# Fitting an antibody to a charged, helical toxin surface

How can an antibody cover nonpolar side chains while satisfying the charges beside them? This mostly helical site mixes leucine, isoleucine and alanine with arginine and lysine, and burying an unpaired charge can cancel the benefit of good packing. The target is a type II toxin-antitoxin system RelE/ParE family toxin from Parabacteroides.

Target sequence: MNLIWHPLALDDLAQIIGYCRHNFGMQTAKRVRTKYRSDINLLKTQPYLGFVEPLLKDVGSLEYHSLIIDCTKVIYTIHPEYVYIHILWNCRRQPERLCSEIENRTFVSL

Starting antibody Fv: VH: QVQLQQWGAGLLKPSETLSLTCGVYGEGMGGYTWSWVRQPPGKRLEWIGEILPGGITFYHPSLKSRVTISLDMSKNQFSLNLTSVTAADTAVYFCARSDLLEDRGFGPWGQGTLVTVSS VL: DIQMTQSPSFVSASVGDRVTITCRASQGIKNDLAWYQQKPGKAPKLVIYAASNLHSGVPSRFSGSGSGTEFTLTISSLQPEDFATYYCQHDYDTISFGQGTKLEIK

All structures and binding outcomes here come from computation, not measurement. Antibody residues are marked HC (heavy chain) or LC (light chain) and numbered sequentially along each chain; unmarked residues are the target's. Each variant is compared with the parent, the best design so far.

## 1. HC P53F and LC D93P

What happens when CDR-H2 trades a proline for an aromatic ring and CDR-L3 gains a proline?

Prediction: The pair is computed to be unfavorable. HC Phe53 packs against Leu8 and Asp11, where proline only grazed the target, but the antibody shifts. LC Pro93 makes no lasting contact, and LC Asp91 loses its salt bridge to Lys30.

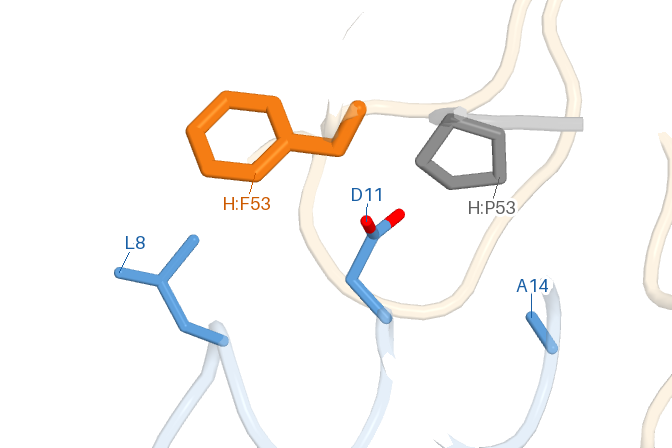
HC P53F near Leu8, Asp11 and Ala14, with the old side chain gray, the new one orange and target residues blue. Each close-up shows one of several predicted models, with close polar atoms joined by dashes; only those that persist from model to model count as bonds in the text.

## 2. HC L101M

How does an unbranched side chain fare in CDR-H3?

Prediction: It is predicted to stabilize the complex. HC Met101 keeps leucine's contact with Leu13 and adds packing and a backbone hydrogen bond to Arg37. Its flexibility may help the antibody resettle, as CDR-H2 also gains contacts. This variant becomes the parent.

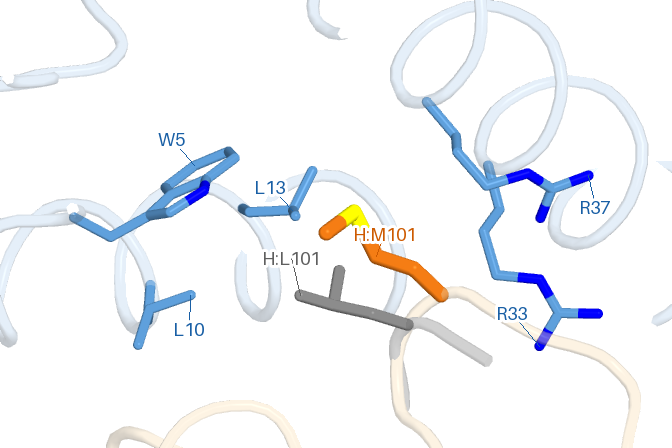
HC L101M near Trp5, Leu13 and Arg37.

## 3. HC D103Q and LC D93E

What follows from neutralizing one aspartate and lengthening another?

Prediction: These edits are computed to be strongly unfavorable. HC Gln103 rests against Arg37, giving up aspartate's salt bridges to Lys30 and Arg33. LC Glu93 reaches Gln27 and Arg31, but the antibody moves and HC Glu50 leaves Arg21.

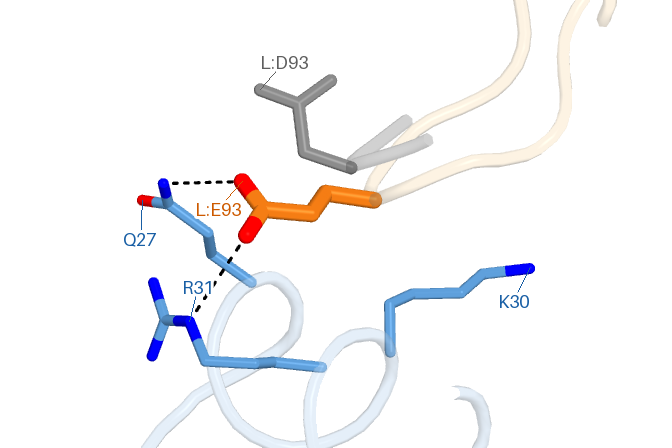
LC D93E near Gln27, Lys30 and Arg31, with the old binder overlaid on the new pose.

## 4. HC L100M and LC I95L

How do two swaps between nonpolar residues fare?

Prediction: They are predicted to destabilize the complex greatly. HC Leu100 covered Leu13, Ala14 and Ile17; methionine keeps only Leu13 and reaches Leu10 in an altered pose. LC Leu95 just brushes Lys30. Shape seems to matter beyond hydrophobicity.

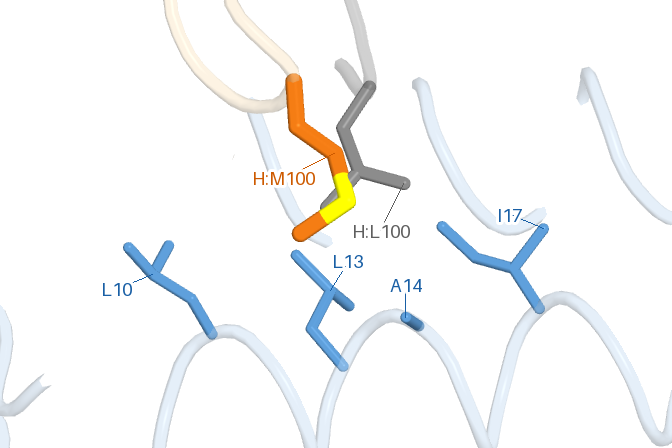
HC L100M near Leu10, Leu13, Ala14 and Ile17.

## 5. HC M101Q and LC Y92F

What if CDR-H3 gains an amide and CDR-L3 loses a hydroxyl?

Prediction: The computed effect is unfavorable. LC Phe92 preserves tyrosine's contacts with Gln27. HC Gln101 stays on Leu13 and hydrogen-bonds to the Leu10 backbone but loses Arg37, making it the likelier cause.

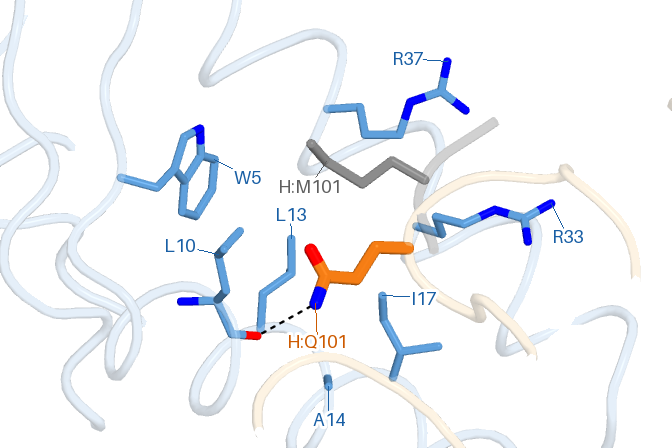
HC M101Q near Leu10, Leu13 and Arg37.

## 6. HC unchanged, LC K30G

What does removing this CDR-L1 side chain do?

Prediction: Computed stability is essentially unchanged, and the parent stays. The hydrogen bond from LC Lys30 to Gln27 disappears, so it probably contributes little on balance.

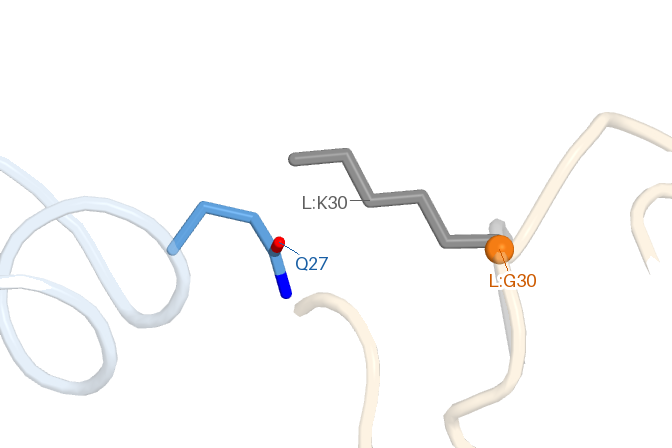
LC K30G beside Gln27.

## 7. HC I56L

What comes of moving a methyl branch in CDR-H2?

Prediction: The edit is computed to be highly unfavorable. HC Ile56 packed against Ala14 and Gln15, whereas leucine only skims Gln15 and Tyr19. HC Leu52 also loses Ala14. Branching close to the backbone apparently fits this helix better.

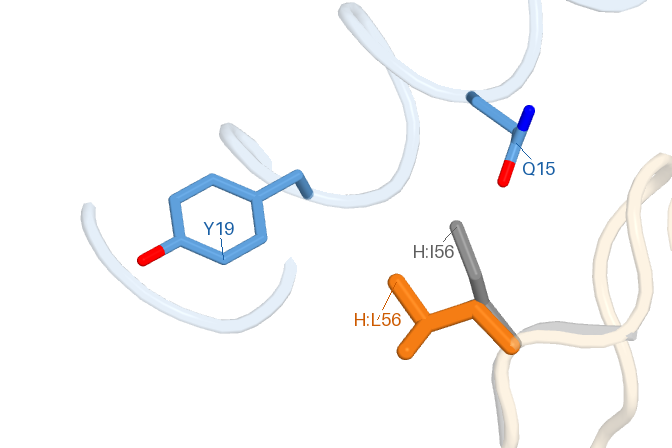
HC I56L near Gln15 and Tyr19, with the old binder overlaid on the new pose.

## 8. HC S98T and M101L

What if leucine returns to CDR-H3 alongside a threonine?

Prediction: The computed effect is about neutral, so the parent stays. HC Thr98, like serine, makes no lasting contact. HC Leu101 keeps methionine's contacts and adds Trp5, so reaching Arg37 does not require methionine. Two CDR-H3 salt bridges lapse, perhaps offsetting that packing.

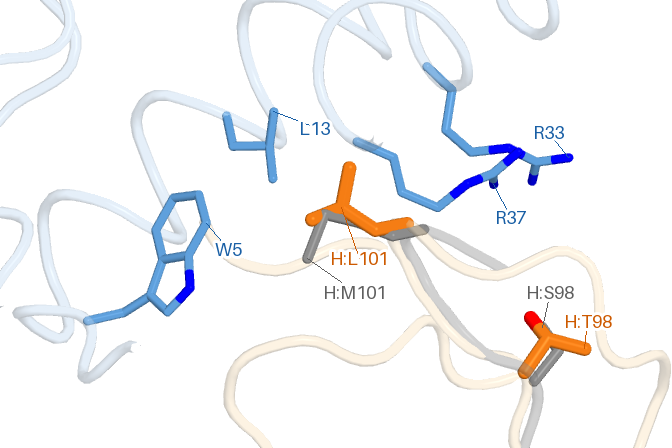
HC S98T and M101L, with Trp5, Leu13 and Arg37.

## 9. HC M101L and E102R

What if that leucine comes with a charge reversal?

Prediction: This variant is predicted to destabilize the complex. HC Leu101 still contacts Leu13 and Arg37, but HC Arg102 forfeits glutamate's salt bridge to Arg37 and sits near Arg33. Repulsion plausibly explains the accompanying shift.

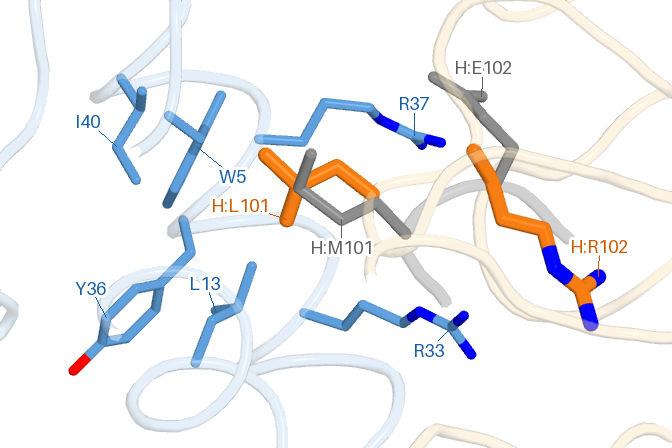
HC M101L and E102R near Leu13, Arg33 and Arg37.

## 10. HC D99W and L100Y

How does CDR-H3 respond to two aromatic rings?

Prediction: The pair is computed to be very unfavorable. HC Tyr100 packs on Leu10, Leu13 and Ile17, and both new residues make backbone hydrogen bonds to Arg33. Yet the antibody moves, perhaps to accommodate their bulk, costing CDR-H2 its contacts with Ala14 and Arg21.

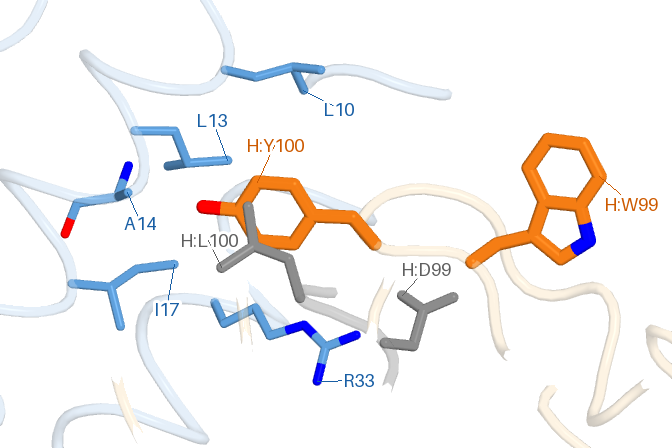
HC D99W and L100Y near Leu13, Ala14, Ile17 and Arg33.

## 11. HC G30S and T33I

What if CDR-H1 gains a hydroxyl at one position and loses one at another?

Prediction: Together the edits are predicted to stabilize the complex. Where glycine hardly reached Leu10, HC Ser30 packs against Pro7 and Leu10 and hydrogen-bonds to Asp11 and the Pro7 backbone. HC Ile33 makes no lasting target contact, though an indirect contribution remains possible. Both pass into the new parent.

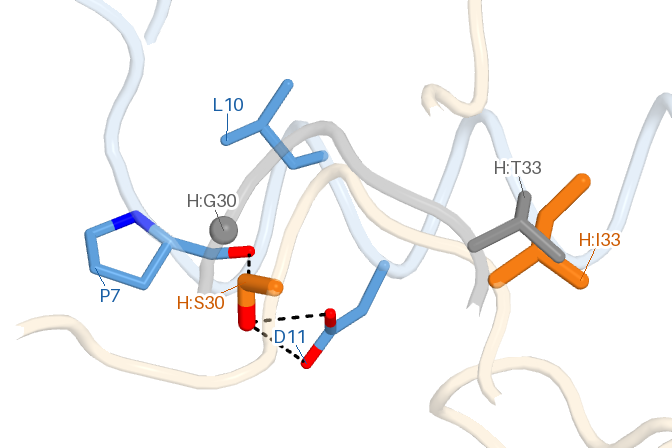
HC G30S and T33I, with Pro7, Leu10 and Asp11.

## 12. HC G31A and M101L

How does an extra CDR-H1 methyl combine with leucine in CDR-H3?

Prediction: The combination is computed to be unfavorable. HC Ala31 gains packing on Leu10, and HC Leu101 retains methionine's contacts. However, HC Ser30 loses Pro7 and Leu10, suggesting that alanine disturbs its neighbor.

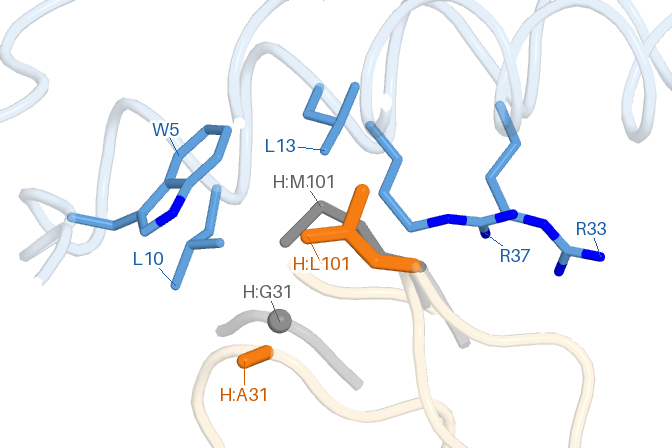
HC G31A and M101L, with Trp5, Leu10, Leu13 and Arg37.

## 13. HC S30M and E102Y

What happens when larger, uncharged residues replace serine and glutamate?

Prediction: They are predicted to destabilize the complex. HC Met30 packs on Pro7, Leu10 and Asp11 without serine's hydrogen bonds. HC Tyr102 trades the Arg37 salt bridge for packing and a hydrogen bond to Asn41. Either exchange could be responsible.

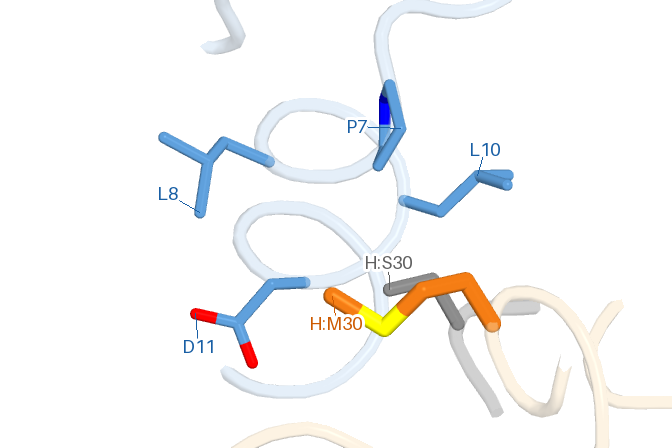
HC S30M near Pro7, Leu10 and Asp11.

## 14. HC F58T

What if a small polar residue replaces this CDR-H2 ring?

Prediction: A large destabilization is predicted. HC Phe58 lay across Gly18, Arg21 and His22; threonine scarcely reaches the last two. Glycine leaves the helix surface open, which probably suits a broad, flat ring.

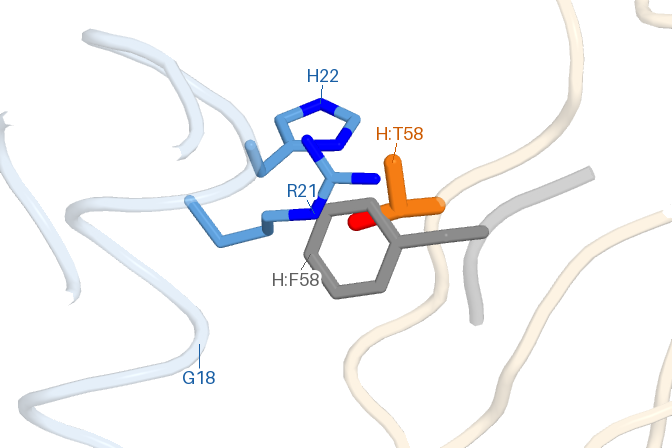
HC F58T near Gly18, Arg21 and His22.

## 15. HC M101R and LC K30Y

How do a CDR-H3 arginine and a CDR-L1 tyrosine fare?

Prediction: They are computed to be strongly unfavorable. HC Arg101 exchanges Trp5 for Ile17, bringing positive charge to a nonpolar patch bordered by arginines. LC Tyr30 packs against Gln27 instead of hydrogen-bonding. The antibody shifts, and HC Ser30 loses both hydrogen bonds.

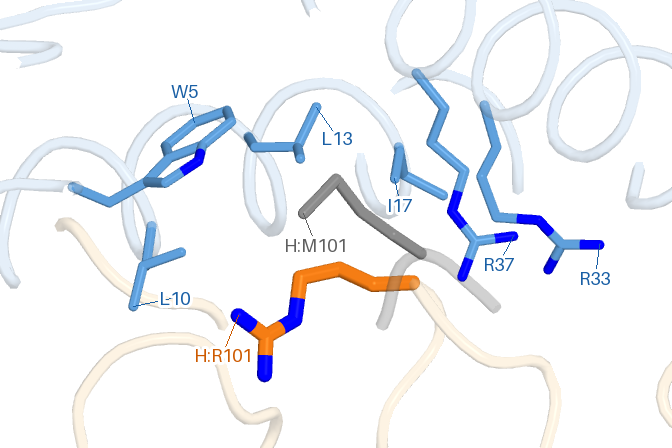
HC M101R near Trp5, Leu13, Ile17 and Arg37.

## 16. HC E50Q and E102Q

What happens when two glutamates become amides?

Prediction: The change is predicted to destabilize the complex sharply. HC Gln50 reduces the Arg21 salt bridge to a hydrogen bond, HC Gln102 drops the one to Arg37, and HC Ser30 loses its hydrogen bonds. Since glutamine resembles glutamate in shape, lost charge is the likely cause.

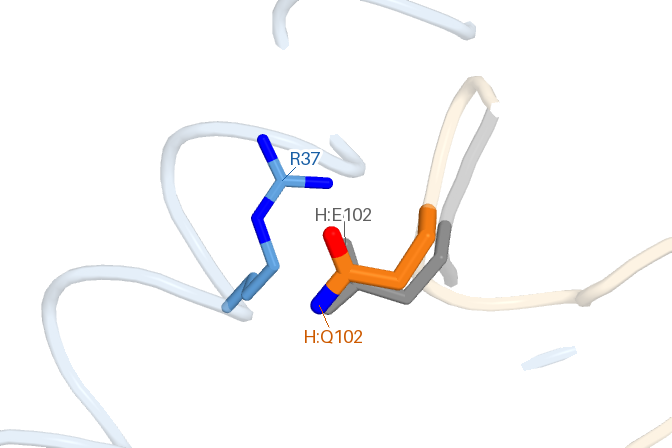
HC E102Q beside Arg37.

## 17. HC L52Y

What does a tyrosine do here in CDR-H2?

Prediction: Little change in stability is computed, and the parent stays. HC Tyr52 keeps leucine's Ala14 contact, adds Ile17 and Gly18, and hydrogen-bonds to Arg21, while HC Ile56 loses Gln15. The contacts do not clearly explain the tie.

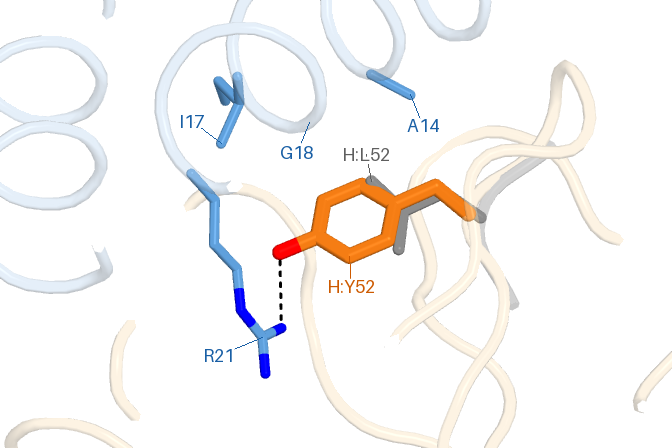
HC L52Y near Ala14, Ile17, Gly18 and Arg21.

## 18. HC L100D and E102L

What if acidic and nonpolar character trade places in CDR-H3?

Prediction: The exchange is computed to be unfavorable. HC Asp100 gives up leucine's packing on Leu13, Ala14 and Ile17 without forming a salt bridge, and HC Leu102 loses Arg37. Placement appears to matter even at constant net charge.

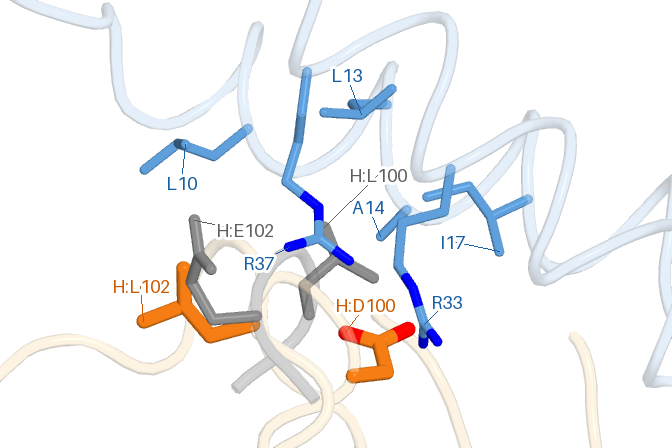
HC L100D and E102L near Leu13, Ile17, Arg33 and Arg37.

## What this target wants

The best design is variant 11, carrying HC G30S, T33I and L101M. It is predicted to form a far more stable complex than the starting antibody, with a confidently modelled interface.

Final sequence: VH: QVQLQQWGAGLLKPSETLSLTCGVYGEGMSGYIWSWVRQPPGKRLEWIGEILPGGITFYHPSLKSRVTISLDMSKNQFSLNLTSVTAADTAVYFCARSDLMEDRGFGPWGQGTLVTVSS VL: DIQMTQSPSFVSASVGDRVTITCRASQGIKNDLAWYQQKPGKAPKLVIYAASNLHSGVPSRFSGSGSGTEFTLTISSLQPEDFATYYCQHDYDTISFGQGTKLEIK

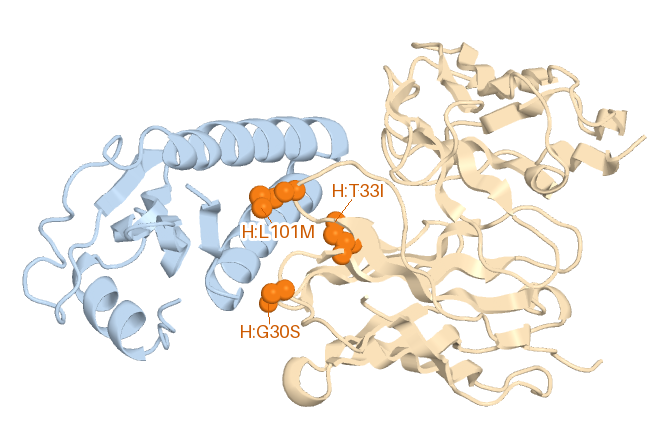
The final complex, with the target pale blue, the binder pale orange and side chains changed from the start as orange spheres.

The predictions favor a nonpolar center: HC Leu100 over Leu13, Ala14 and Ile17, with methionine, or in some settings leucine, at HC 101 near Trp5. Along the same helix they favor HC Ile56, an aromatic ring at HC 58, and a small hydrogen-bonding serine at HC 30 by Pro7 and Asp11.

Around that center, they favor acids facing the target's positive charges: HC Glu50 for Arg21, HC Glu102 for Arg37, and HC Asp103, LC Asp32 and LC Asp91 for Lys30. HC 52 tolerates tyrosine, and LC 30 tolerates glycine.

The models suggest avoiding leucine at HC 56 and a small residue at HC 58. On the less certain evidence of paired edits, they also disfavor neutralizing the heavy-chain acids, adding arginines to CDR-H3, and crowding HC 99 and 100 with rings.